# A nanobody interface with ribosomal protein uS9

Target, small ribosomal subunit protein uS9: MSEEQKLVISSARRKTARATCYIYAGKGRVFVNNVPIELIPIEMVRLKIMEPLLLAGNDIRSKIDAKIITYGGGIMGQADAARMALARALVKFTGSKELEKIYRAYDRTMLAGDPRQTESEKWMRYSARRWRQKSYR

Starting nanobody: QVQLVESGGGMVQPGGSLRLSCAASGFNIEYAALSWVRRAPGKGPEWVSTIIWIVMYINYADSVKGRFTISRDNAKNTLYLQMNSLKPEDTALYYCAADDHLRGEYHWGQGTQVTVSS

Here is the predicted structure of the unmutated complex.
């Protein structure tokens, strides 16, 4: 499973809250901080994070697994960040322009920011910048 | 305070083996993408390998597949690179790097030198 598996990683922020979503081929299992998404106890949090899945539909969801981790900020900020990270990951993983349009029509903020590059491309860029810069922000 | 400290570098003959370690402190490697990156003399950086524990992801540059093995020990908060069948072109300064996906922070070690020559 580890090699040759398509893996998409997307991160997002809402105020001081941050989330990272890992998405790969699977059977529709989605976890937030190791909790199955349907079992998140606070309804407003659960529904906010589920929006990208509900909009994508079961045909898309049933073919992916996702893990989301969140950090910082307040509970609703983390929910917003998680929603953004999940939506961006789904668009990049599926490559679906139709899904991208659906998300933008629903809420422009869901896809704010840019999709990530592969790990090899990312670290090559960071290595070059580090050797030319003394600090990061 | 976050710190990455590489060790295990040295001189070795072609065909030999080395095991690099990268001890992390000040953050939890469990939620990071951990990588080895190397810089050969007179060349730019080259990505070697990445491991992401939370999703059991491991990948390697084509130039090292089959010869190098990345691993980690979460209890010791340490990343490893087992390098077998070493070649002169593997000569480089090897850095460990961490993309802390929990906090959104990036960290680099100081590097450990690997020299493969007769």
């Amino acid at each position: 499973m580890s090699e040759e598996q398509k893996l998409v990683i997307s991160s997002a922020r809402r105020k001081t809250a941050r989330a990272t979503c890992y998405i790969y081929a699977g059977k529709g299992r989605v976890f937030v901080n190791n909790v199955p998404i349907e079992l998140i106890p606070i309804e407003m949090v659960r529904l906010k994070i589920m929006e990208p899945l509900l909009l994508a539909g079961n045909d898309i969801r049933s073919k992916i697994d996702a893990k989301i981790i969140t950090y910082g900020g307040g509970i609703m900020g983390q929910a917003d960040a998680a929603r953004m990270a999940l939506a961006r990951a789904l668009v990049k993983f599926t490559g679906s322009k139709e899904l991208e349009k659906i998300y933008r029509a629903y809420d422009r903020t869901m896809l704010a920011g840019d999709p990530r590059q592969t790990e090899s491309e990312k670290w090559m860029r960071y290595s070059a910048r580090r050797w030319r810069q003394k600090s990061y922000r | 305070q976050v710190q990455l400290v590489e060790s295990g570098g040295g001189m070795v003959q072609p065909g030999g083996s080395l095991r690099l370690s990268c001890a992390a402190s000040g953050f939890n490697i469990e939620y990071a993408a951990l990588s080895w990156v190397r810089r050969a003399p007179g060349k730019g950086p080259e990505w070697v390998s990445t491991i992401i524990w939370i999703v059991m992801y491991i990948n390697y540059a084509d130039s090292v597949k089959g010869r190098f093995t990345i691993s980690r020990d979460n209890a010791k908060n340490t990343l490893y690179l087992q390098m077998n069948s070493l070649k002169p072109e593997d000569t480089a300064l090897y850095y460990c790097a961490a993309d802390d996906h929990l906090r959104g922070e990036y960290h680099w070690g100081q590097g450990t030198q690997v020299t493969v020559s007769s």

The site centred on target strands bearing Ile9, Thr20, Tyr22, Tyr24, Lys67, Ile69 and Tyr71, with Leu7 on an adjoining loop. The nanobody's binding loops (CDR1, CDR2 and CDR3) covered this surface, while its framework rested on target Ser127 and Trp131. Numbering is sequential along each chain and follows no antibody scheme.

All structures and outcomes here were computed, with no affinity measurements to support them. Each mutant was built on and compared with the current lead, initially the starting nanobody.

## The bases of CDR1 and CDR3

The first mutant had tyrosine in place of Ser35 in CDR1 and tryptophan in place of Ala97 in CDR3. Neither original residue had a steady target contact. Predicted affinity was far lower, and no reliable binding pose emerged. Large rings may not have fitted at one or both loop bases.

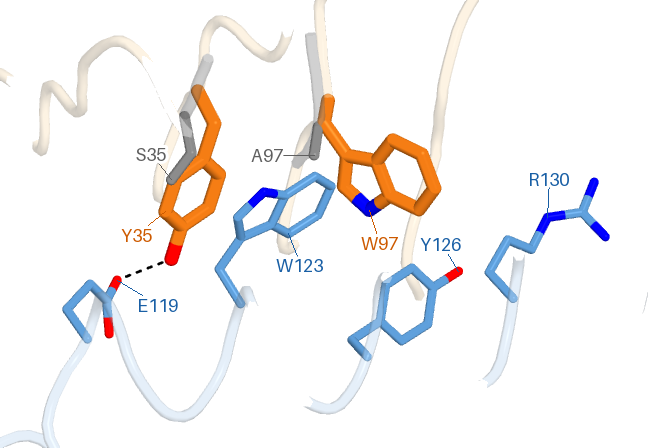
Tyrosine and tryptophan in place of binder Ser35 and Ala97, with old side chains gray, new ones orange, and target Glu119, Trp123, Tyr126 and Arg130 blue. Throughout, dashed lines are the polar contacts of just the one model drawn; the text follows the consensus of the predictions, so the two can differ.

Methionine in place of Ala97 and phenylalanine in place of Ala98 changed adjacent CDR3 residues, both without steady target contacts. This was a much poorer predicted binder, and its placement was uncertain. Such residues often help pack the nanobody itself, so the bulk may have disturbed the loop's footing.

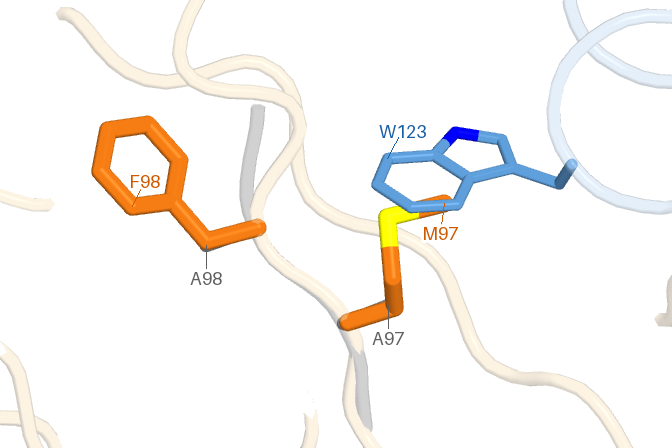
Methionine and phenylalanine in place of binder Ala97 and Ala98, laid onto the current lead's pose beside target Trp123.

## CDR2 and CDR3 over the strands

Methionine in place of Ile52 in CDR2 came with tryptophan in place of Arg103 in CDR3. The isoleucine had grazed target Leu7, Ile9 and Tyr22, while the arginine lay against target Tyr71 and hydrogen-bonded to it. The pair was predicted to destabilize the complex severely. No dependable contacts could be read, though losing the arginine's hydrogen bond was a plausible cost.

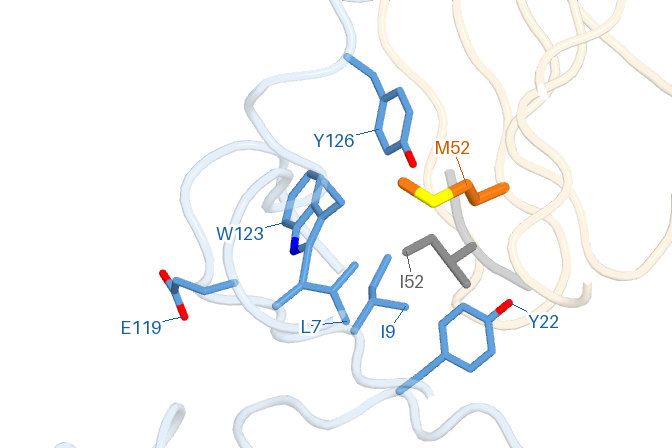
Methionine in place of binder Ile52, with target residues including Leu7, Ile9, Tyr22 and Trp123.

Within CDR3, the next mutant carried tyrosine in place of Leu102 and aspartate in place of Tyr106. The leucine had rested on target Ile69 and Tyr71, and Tyr106 had only brushed target Trp123. These swaps were expected to hurt badly, and they left the pose unresolved. A rigid, polar-tipped ring may have suited the leucine's hydrophobic patch poorly, but the aspartate could also have been responsible.

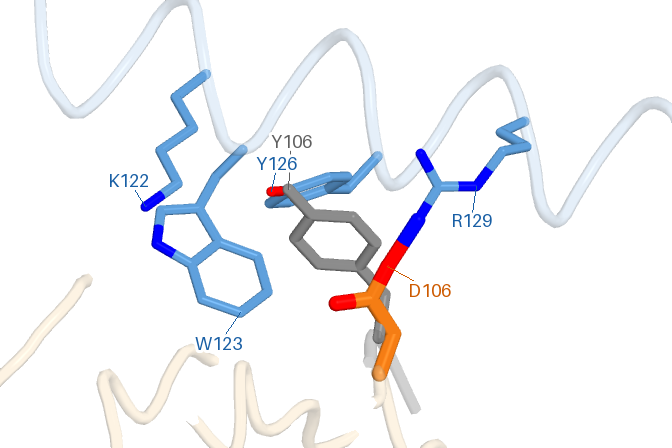
Aspartate in place of binder Tyr106, with target Lys122, Trp123, Tyr126 and Arg129.

Lysine in place of Ala33, a CDR1 residue with no steady target partner, was paired with methionine in place of Leu102, the binder's contact with target Ile69 and Tyr71. The mutant was expected to be a far weaker binder and could not be placed reliably. Methionine kept the hydrophobic character, suggesting a problem with either its unbranched shape or the long, charged lysine.

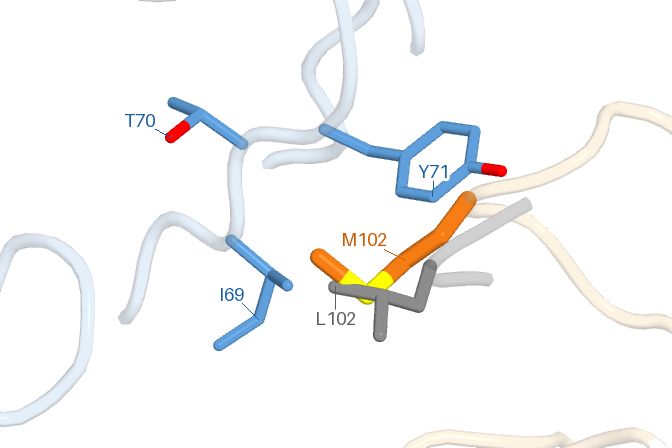
Methionine in place of binder Leu102, with target Ile69, Thr70 and Tyr71.

CDR2 then received tryptophan in place of Ile54 and leucine in place of Tyr57. Ile54 had pressed against target Tyr22 and made a backbone hydrogen bond to target Lys67, while Tyr57 touched target Leu7. Predicted affinity fell steeply, with no convincing pose. One possibility was that the large indole pushed the loop out of hydrogen-bonding range.

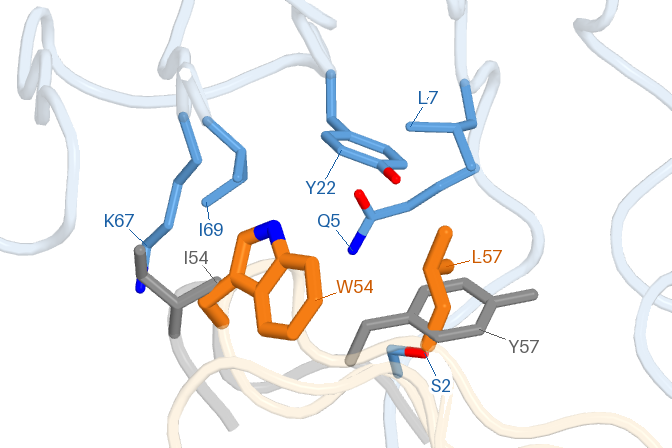
Tryptophan and leucine in place of binder Ile54 and Tyr57, with target residues including Leu7, Tyr22 and Lys67.

Another mutant combined tyrosine in place of Thr50 in CDR2 with phenylalanine in place of Leu102 in CDR3. Of the old residues, only the leucine had steady target contacts, with Ile69 and Tyr71. The result was a much poorer predicted binder of uncertain orientation. Either ring might have crowded its surroundings.

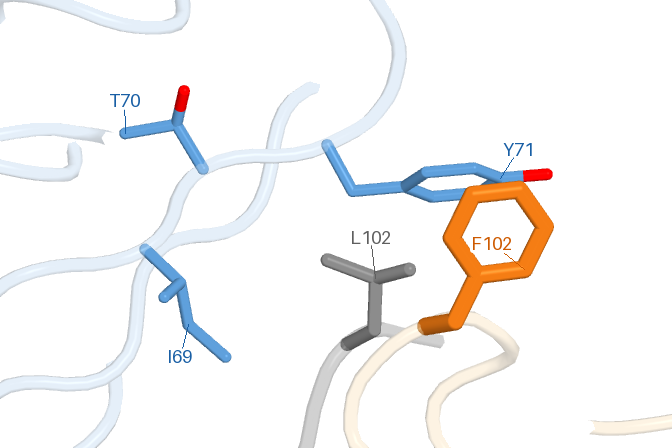
Phenylalanine in place of binder Leu102, laid onto the current lead's pose beside target Ile69, Thr70 and Tyr71.

Serine in place of Tyr57 and tryptophan in place of Leu102 altered CDR2's contact with target Leu7 and CDR3's with target Ile69 and Tyr71. Together they were expected to hurt greatly, and no trustworthy complex emerged. Every replacement for Leu102 had fared poorly, hinting at a preference for leucine, although each had come with a second swap.

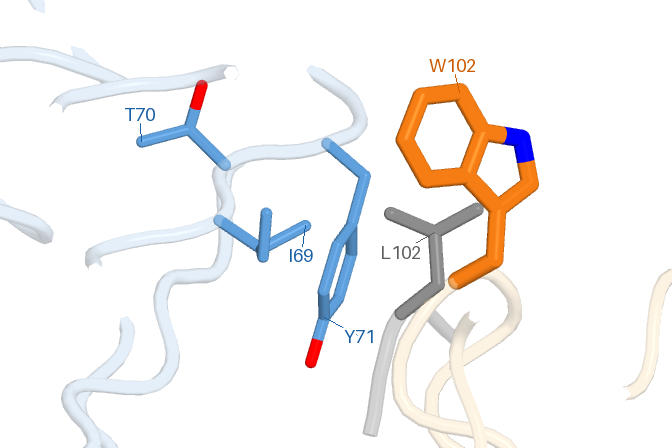
Tryptophan in place of binder Leu102, with target Ile69, Thr70 and Tyr71.

## Around target Trp123 and Arg18

Tyrosine in place of Asn59 in CDR2 was combined with glutamate in place of Tyr106 in CDR3. The asparagine had no steady target contact, and Tyr106 lay just within reach of target Trp123. Predicted affinity was higher, and this mutant became the current lead.

In a shifted pose, the new Tyr59 lay against target Glu4 and Trp123, while Glu106 formed salt bridges with target Arg130 and Lys134. Binder Trp47 also met target Met124, and binder Thr50 and Ile52 settled against Trp123. Both charge pairing and aromatic packing could have contributed. The earlier aspartate at position 106 was also acidic, so its shorter reach or the different companion swap may have separated the outcomes.

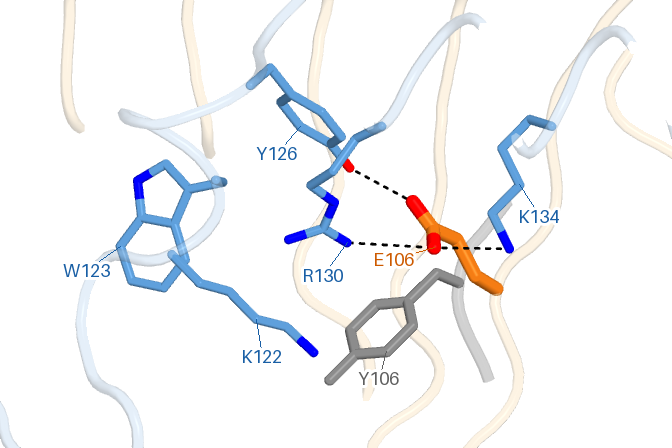
Glutamate in place of binder Tyr106, with target residues including Trp123, Arg130 and Lys134.

Next came threonine in place of Ala97 and leucine in place of Arg103, both in CDR3. The alanine still lacked a steady partner, whereas the arginine touched and hydrogen-bonded to target Tyr71. This was expected to be a much weaker binder, and its pose was undetermined. Leucine's side chain could not donate a hydrogen bond, and threonine may have crowded the loop base.

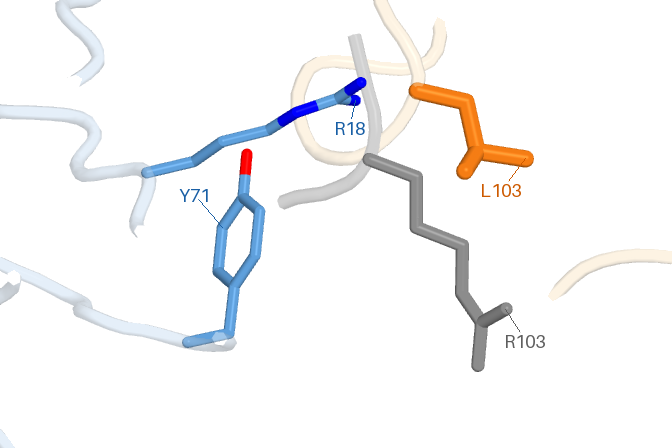
Leucine in place of binder Arg103, with target Arg18 and Tyr71.

Glutamate in place of Ala33 in CDR1 accompanied tryptophan in place of Gly104 in CDR3. The alanine had no lasting target contact, and the glycine skimmed target Arg18. The pair was predicted to stabilize the complex, and both swaps joined the current lead.

Trp104 spread across target Ser11, Ala12, Arg13, Arg18, Pro115 and Arg116 and hydrogen-bonded to Thr20. As the pose moved, target Trp123 exchanged binder Trp47, Thr50 and Ile52 for Glu33, Ser35 and Ala97, and binder Asp99 gained a salt bridge to target Arg116. The indole plausibly covered surface that glycine had left bare, though its effect could not be separated from the glutamate's.

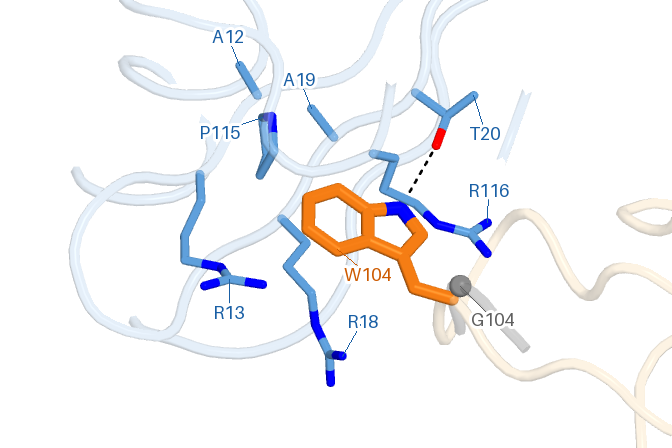
Tryptophan in place of binder Gly104, with target residues including Arg13, Arg18, Thr20 and Arg116.

Isoleucine in place of Ser35 and tyrosine in place of Trp104 followed. Binder Ser35 had touched target Trp123, and Trp104 had covered the patch around target Arg13 and Arg18 while bonding to Thr20. Predicted affinity was much lower, and no clear binding mode remained. Tyrosine may have failed to match the indole's shape, or isoleucine may have been too bulky for position 35.

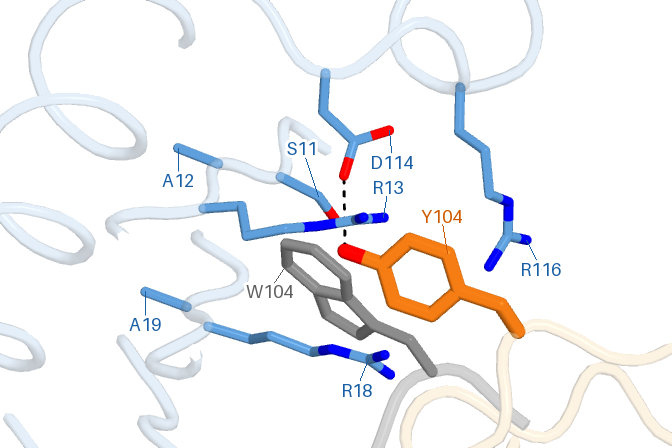
Tyrosine in place of binder Trp104, with target residues including Ser11, Ala12, Arg13 and Arg18.

## The loops facing target Tyr22

One mutant put tyrosine in place of Glu33 in CDR1 and phenylalanine in place of Val55 in CDR2. The glutamate had leaned on target Trp123, and the valine had nestled among target Leu7, Tyr22 and Tyr24. The swaps were predicted to destabilize the complex sharply. Without a reliable pose, overfilling of either occupied space was only a possible explanation.

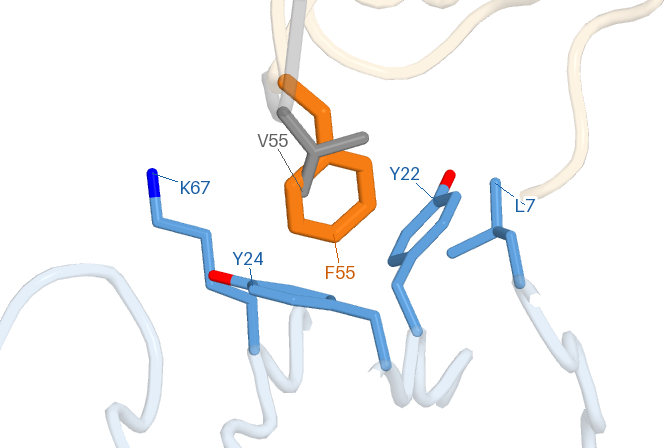
Phenylalanine in place of binder Val55, with target Leu7, Tyr22, Tyr24 and Lys67.

Serine in place of Trp53 was a single swap at a CDR2 position with no steady target contact. It was expected to help and was carried into the current lead. Serine made no steady contact either, but the pose shifted: binder Ile52 closed onto target Leu7 and Ile9, while binder Ala97 left target Trp123. Direct contacts did not explain the gain; removing the bulky ring may have let CDR2 seat better.

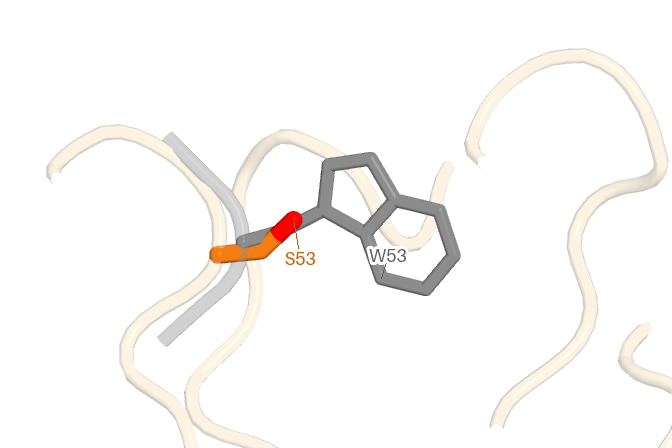
Serine in place of binder Trp53, with no target residue close enough to be drawn.

Leucine in place of His101 in CDR3 was also made alone. The histidine had lain against target Ile9, Thr20 and Tyr22, with a hydrogen bond to Tyr22 and a backbone hydrogen bond to Thr20. The mutant was a far poorer predicted binder.

Leucine still touched Thr20 and Tyr22 but lost Ile9 and both hydrogen bonds. In the altered pose, binder Ile52 left target Leu7 and Ile9, and binder Leu102 left target Ile69. New contacts from binder Glu33 to target Tyr22 and binder Trp47 to target Trp123 did not compensate. Histidine's flat, polar ring probably helped align the loops in a way that hydrophobic bulk could not.

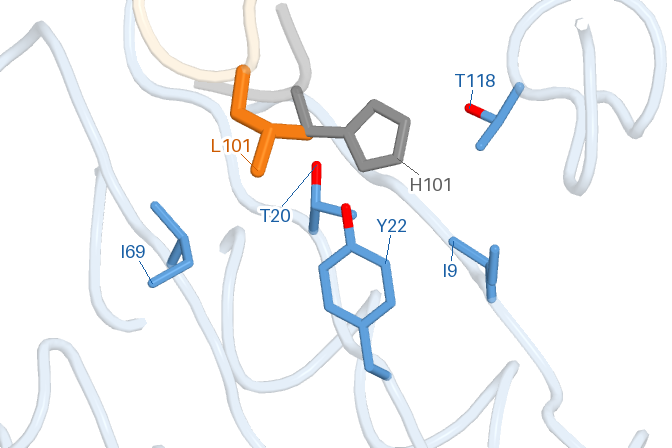
Leucine in place of binder His101, with target residues including Ile9, Thr20, Tyr22 and Ile69.

## The whole interface

The best design in the series had glutamate in place of Ala33, serine in place of Trp53, tyrosine in place of Asn59, tryptophan in place of Gly104 and glutamate in place of Tyr106. Its predicted affinity was far higher than the starting nanobody's, and its interface was modelled with confidence.

Final nanobody: QVQLVESGGGMVQPGGSLRLSCAASGFNIEYAELSWVRRAPGKGPEWVSTIISIVMYIYYADSVKGRFTISRDNAKNTLYLQMNSLKPEDTALYYCAADDHLRWEEHWGQGTQVTVSS

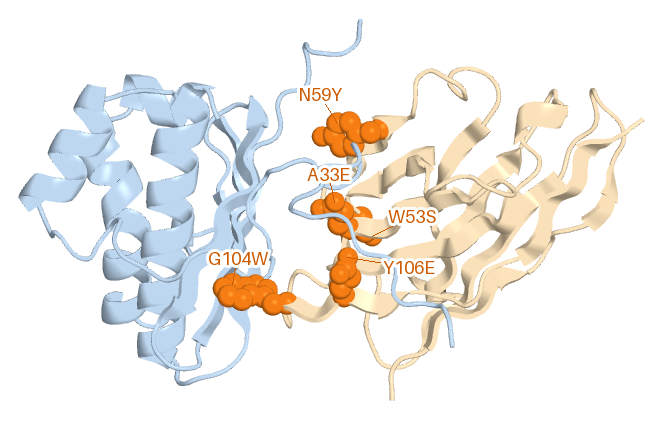
The whole final complex, with the target pale blue, the binder pale orange and side chains that differ from the start as orange spheres.

## What this surface wanted from a binder

The predictions favored a CDR3 that combined packing with hydrogen bonds along the target strands. The clearest case, isolated by a single swap, was histidine at binder position 101, facing target Ile9, Thr20 and Tyr22. Paired swaps supported a branched, aliphatic Leu102 on target Ile69 and Tyr71, a hydrogen-bonding Arg103 at Tyr71, and a broad Trp104 over target Ser11, Ala12, Arg13 and Arg18.

In CDR2, the favored arrangement set compact, hydrophobic Ile52, Ile54 and Val55 around target Tyr22, with Tyr57 on target Leu7, Tyr59 on target Met124 and a small serine at position 53. In CDR1, Tyr31 met target Ile69 and Glu33 hydrogen-bonded to target Trp123, while the framework covered target Trp131 and Arg132. Binder Glu106 was retained, but its salt bridges were not among the final contacts, making them a less certain requirement.

The predictions argued against trading away the hydrogen bonds of binder His101 or Arg103, replacing Leu102, enlarging Ser35, Ala97 or Ala98, and putting large rings at positions 50, 54 or 55. Except for His101, these cautions rested on paired swaps, so any one of those changes might be tolerated alone.